# Minibinder mutations at the surface of a PTS subunit IIA

The target is PTS lactose/cellobiose transporter subunit IIA from the Terrabacteria group.

Target sequence: MADQAGSVEELANPPYEAVSFQIISFAGTAKSCYLEAIECAKRGEDPNELIEQGDEAFRAASEAHHQALQMEAQGTLGCGLLLIHAETILISAETIKGLLPTIVELAER

Starting binder sequence: MKLTKKELREIIETLYRTYQRFRAKGLLTDGERRAIAISLAELYLELGDPESAIKVYDEIMSQ

Backbone model:
């Protein structure tokens, strides 16, 4: 009922929220693709299309991360817990990506 | 680094609100929507609330 007028527009459009969301969305998509690729390898199916889709999503996540770095350098990013969470998801995706060739090789034995 | 329950709730609220904005603008693929549903569910599990984790996942995936 009561409208909190002060910083409503800033809260509706904080720059870090949108870029954090993009990192989570793209990095989460990459993780899903990589995990599905592992399942394909376990079934003896070709994982390469899923790996490529994961790499495309990871590149998009990396681009969003780069945008966040530019906003921070300009002093316009702000800071919030969602950005911190987004960075942990990006690191998780990067770790899975780095292990993926080994895991796929093991799964295909 | 350990997050308090208050901090976890803040992340959940901000993520869900931002999800609603992106979805309303038609900016999410099905894969991206699933990634957000998983992230929210994982946050609720960290909060110790598996019922909300299931509910939010099912809500988003049914859209």
């Amino acid at each position: 009922m009561a409208d909190q007028a002060g910083s409503v527009e800033e809260l509706a459009n904080p720059p870090y929220e949108a870029v954090s969301f993009q990192i989570i969305s793209f990095a989460g998509t990459a993780k899903s693709c990589y995990l599905e690729a592992i399942e394909c390898a376990k079934r003896g199916e070709d994982p390469n299309e899923l790996i490529e889709q994961g790499d495309e999503a990871f590149r998009a996540a990396s681009e969003a991360h780069h945008q966040a770095l530019q906003m921070e350098a300009q002093g316009t990013l702000g800071c919030g817990l969602l950005l911190i969470h987004a960075e942990t998801i990006l690191i998780s995706a990067e770790t899975i990506k780095g292990l993926l060739p080994t895991i796929v090789e093991l799964a295909e034995r | 680094m350990k997050l308090t329950k208050k901090e976890l709730r803040e992340i959940i609220e901000t993520l869900y609100r931002t999800y609603q904005r992106f979805r309303a603008k038609g900016l999410l693929t099905d894969g991206e929507r699933r990634a957000i549903a998983i992230s929210l569910a994982e946050l609720y599990l960290e909060l110790g609330d598996p019922e909300s984790a299931i509910k939010v996942y099912d809500e988003i995936m049914s859209q």

Every structure and outcome described here is predicted by computation, not measured.

## Step 1: T18S/E32D

In the starting binder, Thr18 on helix 1 rests against target Phe21, and Glu32 on helix 2 lies against target Ser25 and Phe26. What happens when each side chain loses a carbon?

Result: The variant scores far below the start, which remains the current lead. No reliable binding pose is predicted, so contacts cannot explain the drop, and neither mutation can be blamed alone.

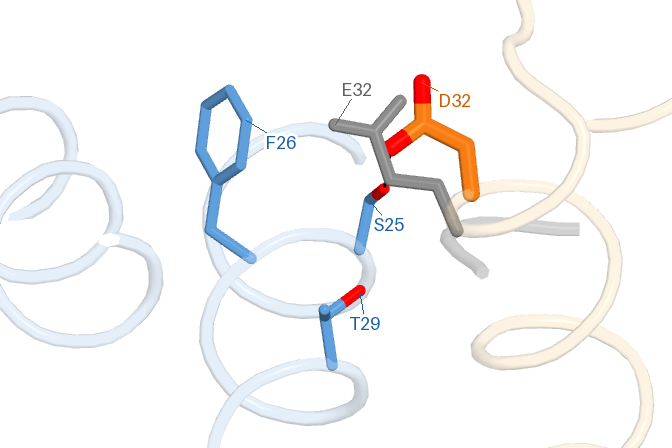
E32D near target Ser25, Phe26 and Thr29, with the old side chain in gray, the new one in orange and target residues in blue. Only one of the repeated predictions is pictured each time, with dashes for its possible hydrogen bonds; the text counts only contacts that most of the models share.

## Step 2: I36T

Binder Ile36, on helix 2, sits against target Phe21, Ile24 and Ser25. How does threonine fare in its place?

Result: It scores below the current lead and is set aside. The binder's placement becomes uncertain. A smaller side chain bearing a hydroxyl is probably a poorer partner for this largely nonpolar patch.

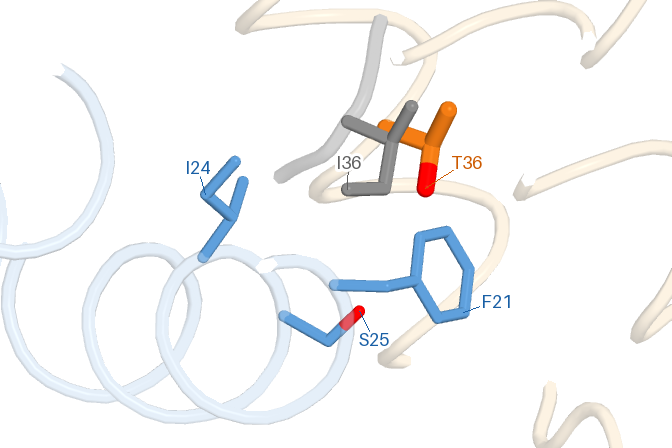
I36T with target Phe21, Ile24 and Ser25.

## Step 3: L3F/E32Q

Binder Leu3, in a loop, has no consistent contact with the target, while Glu32 touches target Ser25 and Phe26. What follows from an aromatic ring at position 3 and a neutral amide at 32?

Result: The pair scores above the start and becomes the current lead. Phe3 reaches target Ile84 and His85. Gln32 keeps the old contacts and adds a hydrogen bond to target Ser25, and the backbone of binder Gly31 forms another with target Thr29. Both the added packing and the polar bonds may help, but their shares cannot be separated.

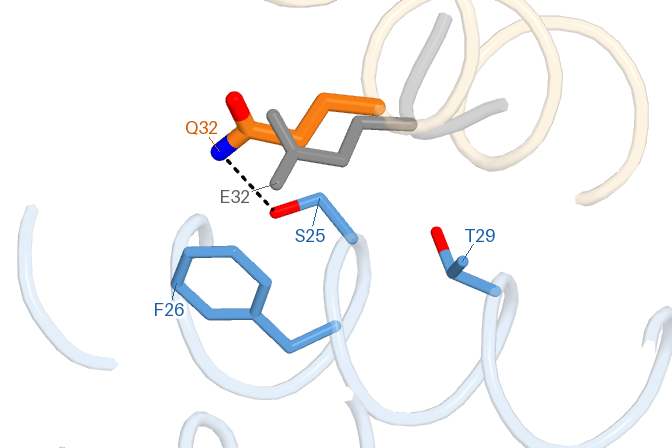
E32Q beside target Ser25, Phe26 and Thr29.

## Step 4: E10A

Binder Glu10, on helix 1, leans on target Leu81. Does trimming it to alanine change anything?

Result: The variant scores below the current lead, so Glu10 stays. Ala10 only grazes target Leu81. Although glutamate is charged at its tip, its methylene groups can pack against a leucine, and losing that reach is a likely cost.

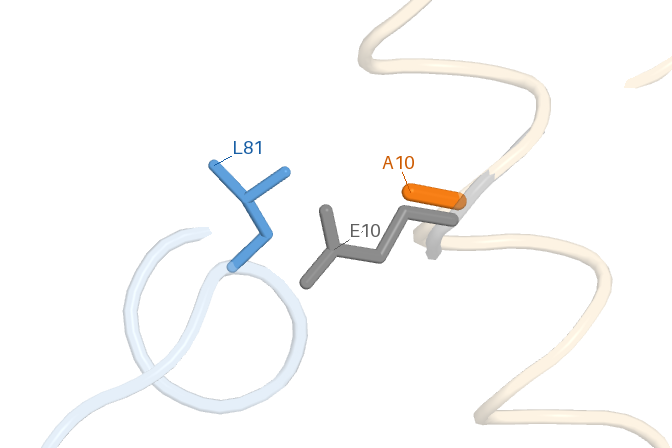
E10A next to target Leu81.

## Step 5: T18I

Binder Thr18 touches target Phe21. How does the larger, nonpolar isoleucine compare?

Result: Isoleucine scores below the current lead and is not kept. Ile18 touches target Ala12 and Glu17 as well as Phe21, and binder Lys25 reaches target Leu11. However, binder Arg21 loses its packing against target Asn13, and binder Phe22 parts from target Gln22. The extra bulk may unsettle its neighbours, though the contacts do not clearly explain the net loss.

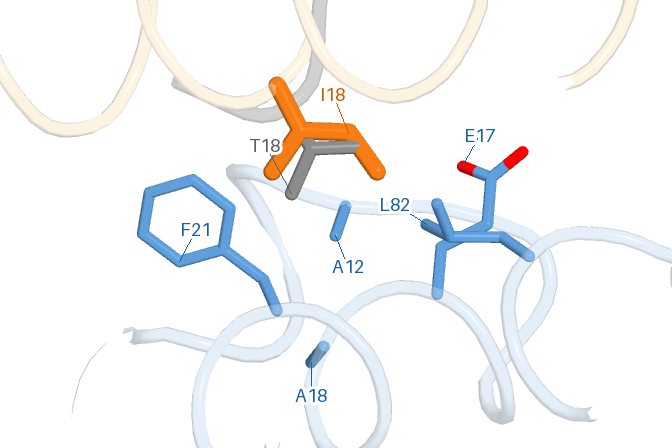
T18I among target Ala12, Glu17, Ala18, Phe21 and Leu82.

## Step 6: R17Y/R21N/L43E

On helix 1, binder Arg17 and Arg21 each form a salt bridge with target Glu17. On helix 2, Leu43 lies against target His85. What comes of replacing both arginines with neutral residues and making position 43 acidic?

Result: This combination scores far below the current lead and is dropped. Tyr17 finds no stable partner, Asn21 hydrogen-bonds to target Asn13, and Glu43 both touches and hydrogen-bonds to target His85. Losing both salt bridges plausibly outweighs the new bonds, although no mutation is tested alone.

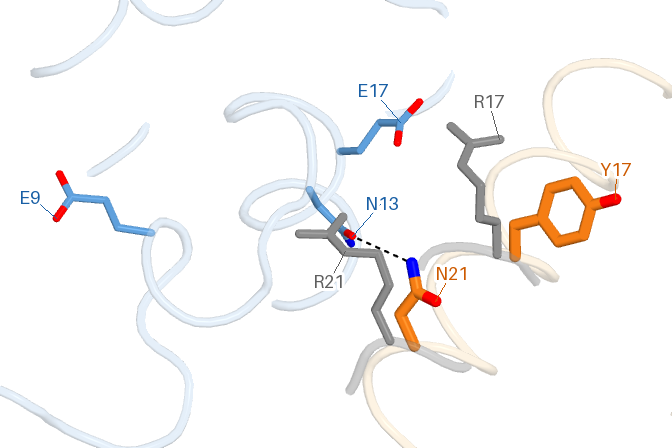
R21N and R17Y with target Glu9, Asn13 and Glu17.

## Step 7: R21S/I36L

Binder Arg21 touches target Asn13 and pairs with target Glu17, while binder Ile36 meets target Phe21, Ile24 and Ser25. Where does a variant with serine and leucine at these positions stand?

Result: It scores far below the current lead, which is retained. The prediction gives no dependable pose. Serine cannot form the salt bridge, and leucine branches differently from isoleucine, so either change or both could be responsible.

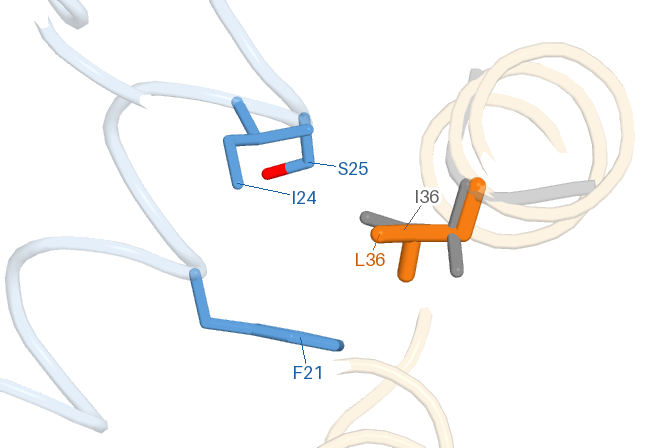
I36L with target Phe21, Ile24 and Ser25.

## Step 8: S39D

In the current lead, binder Ser39 on helix 2 lightly brushes target Ile24 and His85. What does aspartate do here?

Result: The variant scores above the current lead and replaces it, adding S39D to L3F/E32Q. Asp39 settles against both target residues and hydrogen-bonds to His85. Its longer side chain probably closes a gap and presents a good hydrogen-bond acceptor to the histidine ring.

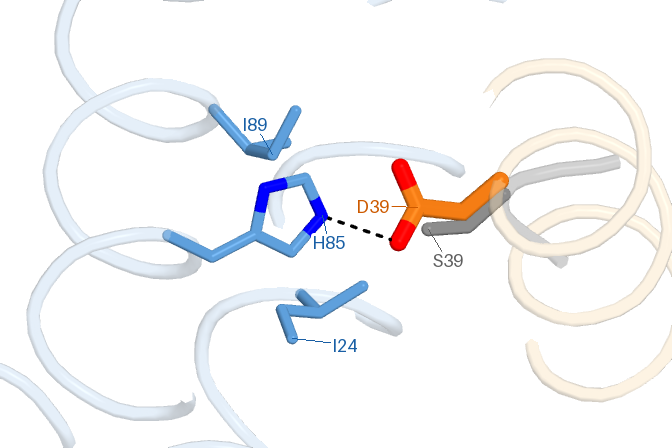
S39D near target Ile24, His85 and Ile89.

## Step 9: E7V/L15D/F22Y

Along binder helix 1, Glu7 touches target Leu81, Leu15 touches target Phe21 and Leu82, and Phe22 touches target Ala18, Phe21 and Gln22. How do valine, aspartate and tyrosine fare in their respective places?

Result: Together they score far below the current lead, and none is kept. Val7 still meets target Leu81, but Asp15 retains only target Leu82 and Tyr22 only target Phe21. Binder Phe3 also loses target His85. A charge among nonpolar residues at position 15 is a likely problem, though the other mutations may contribute.

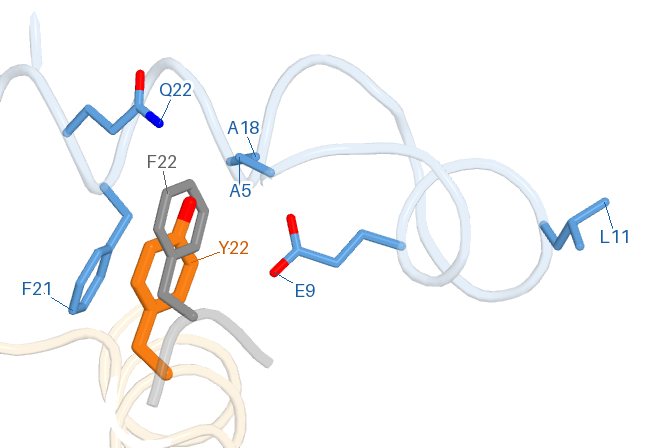
F22Y with nearby target residues, including Ala18, Phe21 and Gln22.

## Step 10: K25R

Binder Lys25, on helix 1, makes no lasting contact with the target. Does exchanging it for arginine matter?

Result: The variant scores about level with the current lead, and lysine stays. Arg25 has no lasting contact either, which likely explains why swapping one positive side chain for another has little effect.

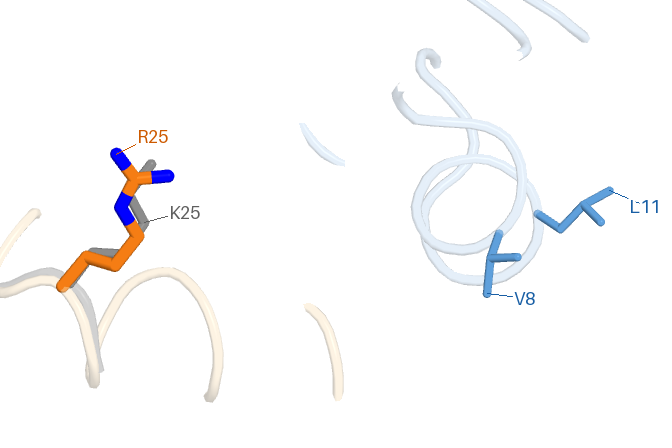
K25R with target Val8 and Leu11.

## Step 11: T18I/K25A/I36V

Binder Thr18 touches target Phe21, Lys25 has no regular target partner, and Ile36 touches target Phe21, Ile24 and Ser25. What happens when the first grows and the other two shrink?

Result: This design scores roughly even with the current lead and does not replace it. Ile18 meets target Ala12, Glu17 and Phe21, Ala25 skims target Leu11, and Val36 keeps only target Phe21. Binder Arg21 loses its salt bridge to target Glu17. Since T18I alone is unfavorable in step 5, its effect may depend on the surrounding sequence or be offset here; the contacts do not show how.

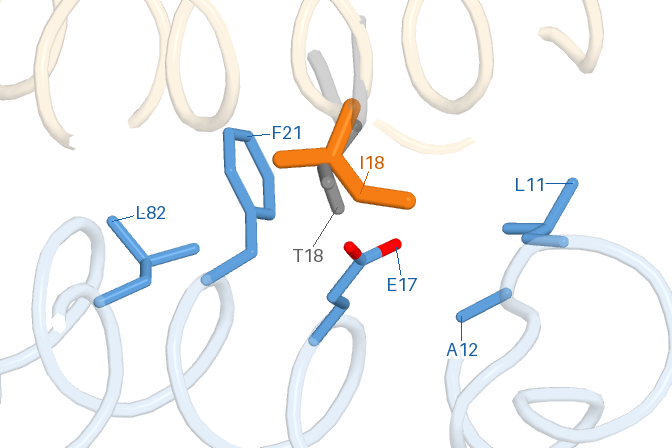
T18I among target Leu11, Ala12, Glu17, Phe21 and Leu82.

## Step 12: L28Y

Binder Leu28, in the loop between helices 1 and 2, rests on target Phe21. How does tyrosine compare?

Result: Tyrosine scores on a par with the current lead, so Leu28 remains. Tyr28 also rests on target Phe21. Binder Gln32 gains a hydrogen bond to target Gln22, while binder Leu15 loses target Phe21. These shifts may cancel, and the loop appears to accept either side chain.

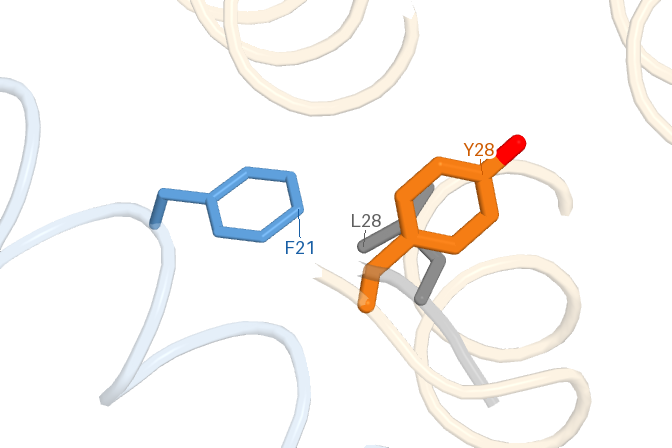
L28Y beside target Phe21.

## Step 13: R21E/F22R/Q32D

Binder Arg21 forms a salt bridge with target Glu17, and binder Phe22 touches target Ala18, Phe21 and Gln22. Binder Gln32 lies against target Ser25 and Phe26, hydrogen-bonding to the serine. What follows from reversing the charge at 21, placing arginine at 22 and placing aspartate at 32?

Result: The trio scores above the current lead, and all three mutations are carried forward. Glu21 hydrogen-bonds to target Asn13, as binder Arg17 now does too. Arg22 and Asp32 both touch target Phe21, and Asp32 keeps the bond to target Ser25.

Binder Gly31 loses its backbone bond to target Thr29, Ala35 leaves target Gly28, and Ile36 leaves target Ser25. The bonds to Asn13 may more than compensate, especially as binder Arg17 still pairs with target Glu17, but the gain cannot be assigned to any one mutation.

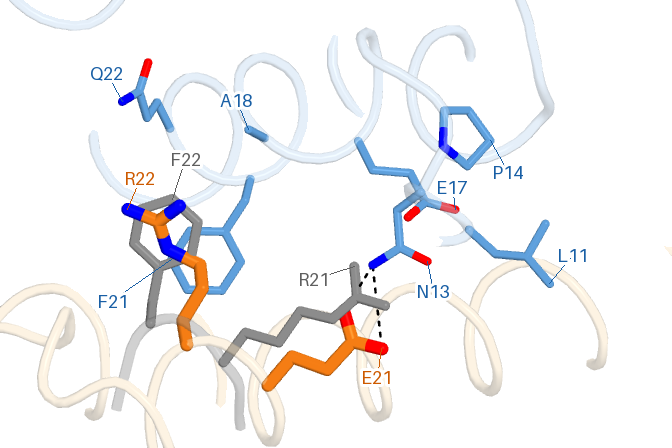
F22R and R21E with target residues including Asn13, Glu17, Ala18, Phe21 and Gln22.

## Step 14: R17L/T18N/D39M

Binder Arg17 bonds with target Asn13 and Glu17, and Thr18 touches target Phe21. Binder Asp39 sits against target Ile24 and His85, hydrogen-bonding to the latter. How does the design respond to leucine, asparagine and methionine at these sites?

Result: It scores far below the current lead and is discarded. No trustworthy pose emerges. Leucine and methionine cannot reproduce the polar bonds of Arg17 and Asp39, which is a plausible cause, though Asn18 may also matter.

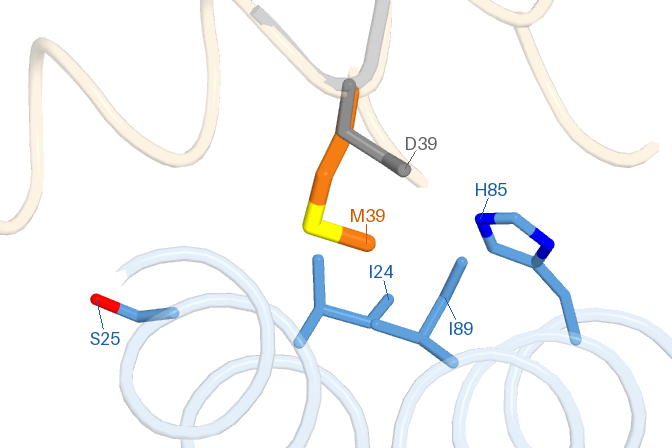
D39M, overlaid on the earlier design's pose, with target Ile24, Ser25, His85 and Ile89.

## Step 15: G31Y/D39V

Binder Gly31, on helix 2, makes glancing contact with target Ser25 and Thr29. Binder Asp39 touches target Ile24 and hydrogen-bonds to target His85. What is the effect of tyrosine at 31 with valine at 39?

Result: The pair scores far below the current lead and is not adopted. Despite its size, Tyr31 hardly engages the same two residues. Val39 meets target Ile24 and Ile89 but not His85, and binder Ile36 loses target Ile24. The missing histidine bond is a likely factor, consistent with step 8, but tyrosine may share the blame.

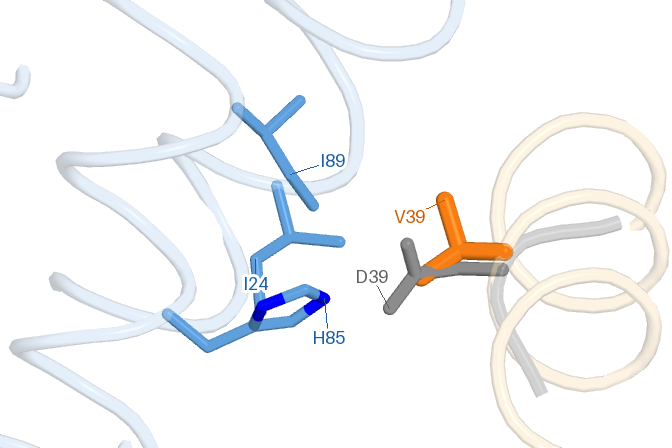
D39V near target Ile24, His85 and Ile89.

## Step 16: R17P/E21R

Binder Arg17 and Glu21 both hydrogen-bond to target Asn13, and Arg17 also forms a salt bridge with target Glu17. What happens with proline at 17 and arginine back at 21?

Result: The variant scores far below the current lead, which stands. Pro17 has no persistent target contact. Arg21 takes over the salt bridge, but the bonds to target Asn13 disappear, and binder Asp32 loses target Phe21. Proline lacks a backbone NH and may also distort helix 1. A salt bridge to the glutamate is apparently not enough.

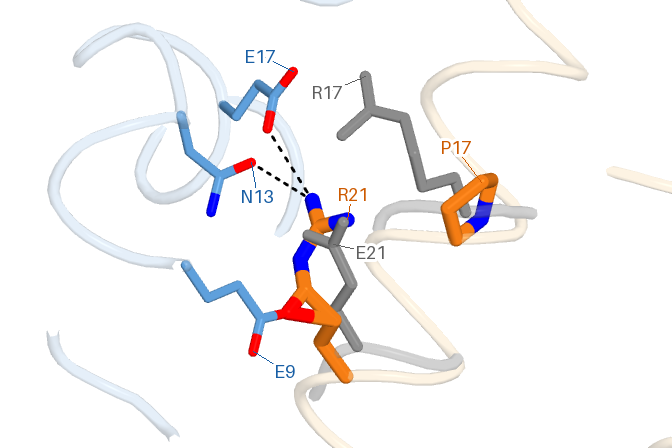
E21R and R17P with target Glu9, Asn13 and Glu17.

## Step 17: L15N/I36M

Binder Leu15 lies against target Leu82, and binder Ile36 against target Phe21 and Ile24. How do asparagine at 15 and methionine at 36 fare?

Result: They score far below the current lead and are left out. The modelled complex is too uncertain to assign contacts. A polar amide at 15 and a longer, more flexible chain at 36 could each disturb nonpolar packing.

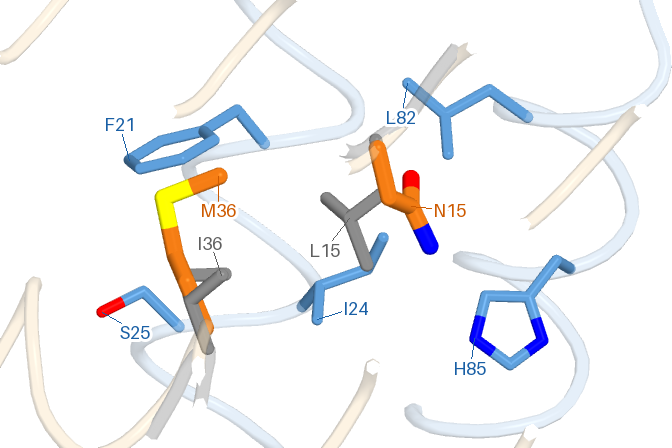
I36M and L15N, overlaid on the earlier design's pose, with target Phe21, Ile24, Ser25, Leu82 and His85.

## The final design: L3F/R21E/F22R/E32D/S39D

The best design overall is the one from step 13, which builds on steps 3 and 8. It scores far above the start, and its interface is predicted with confidence.

Final binder sequence: MKFTKKELREIIETLYRTYQERRAKGLLTDGDRRAIAIDLAELYLELGDPESAIKVYDEIMSQ

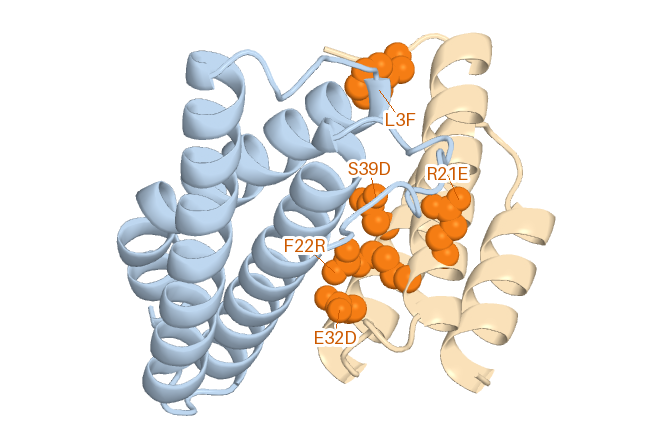
The whole final complex, with the target in pale blue, the binder in pale orange and side chains that differ from the start as orange spheres.

## What this target wants from a binder

The predictions favor broad packing around target Phe21, supplied by binder Thr18, Tyr19, Arg22, Leu28, Asp32 and Ile36. Binder Glu7, Glu10, Ile11, Thr14 and Leu15 cover target Leu81 and Leu82. Positions 15 and 36 seem best kept nonpolar, as leucine and isoleucine, and position 10 appears to need more reach than alanine offers.

At target His85, the predictions favor a hydrogen-bonding aspartate at binder position 39, the only gain traced to a single mutation. Binder Phe3, Ile11 and Leu43 add nonpolar packing around the same histidine. The other polar anchors are binder Arg17 with target Glu17 and Asn13, binder Glu21 with target Asn13, and binder Asp32 with target Ser25. Glu21, Arg22 and Asp32 are supported only as a set. Arginine at 25 and tyrosine at 28 are tolerated without clear benefit.

The predictions argue against E10A, I36T and T18I as single mutations. With less certainty, because the mutations come in groups, they also argue against replacing Arg17, making position 15 polar, making position 39 nonpolar, or putting leucine or methionine at 36.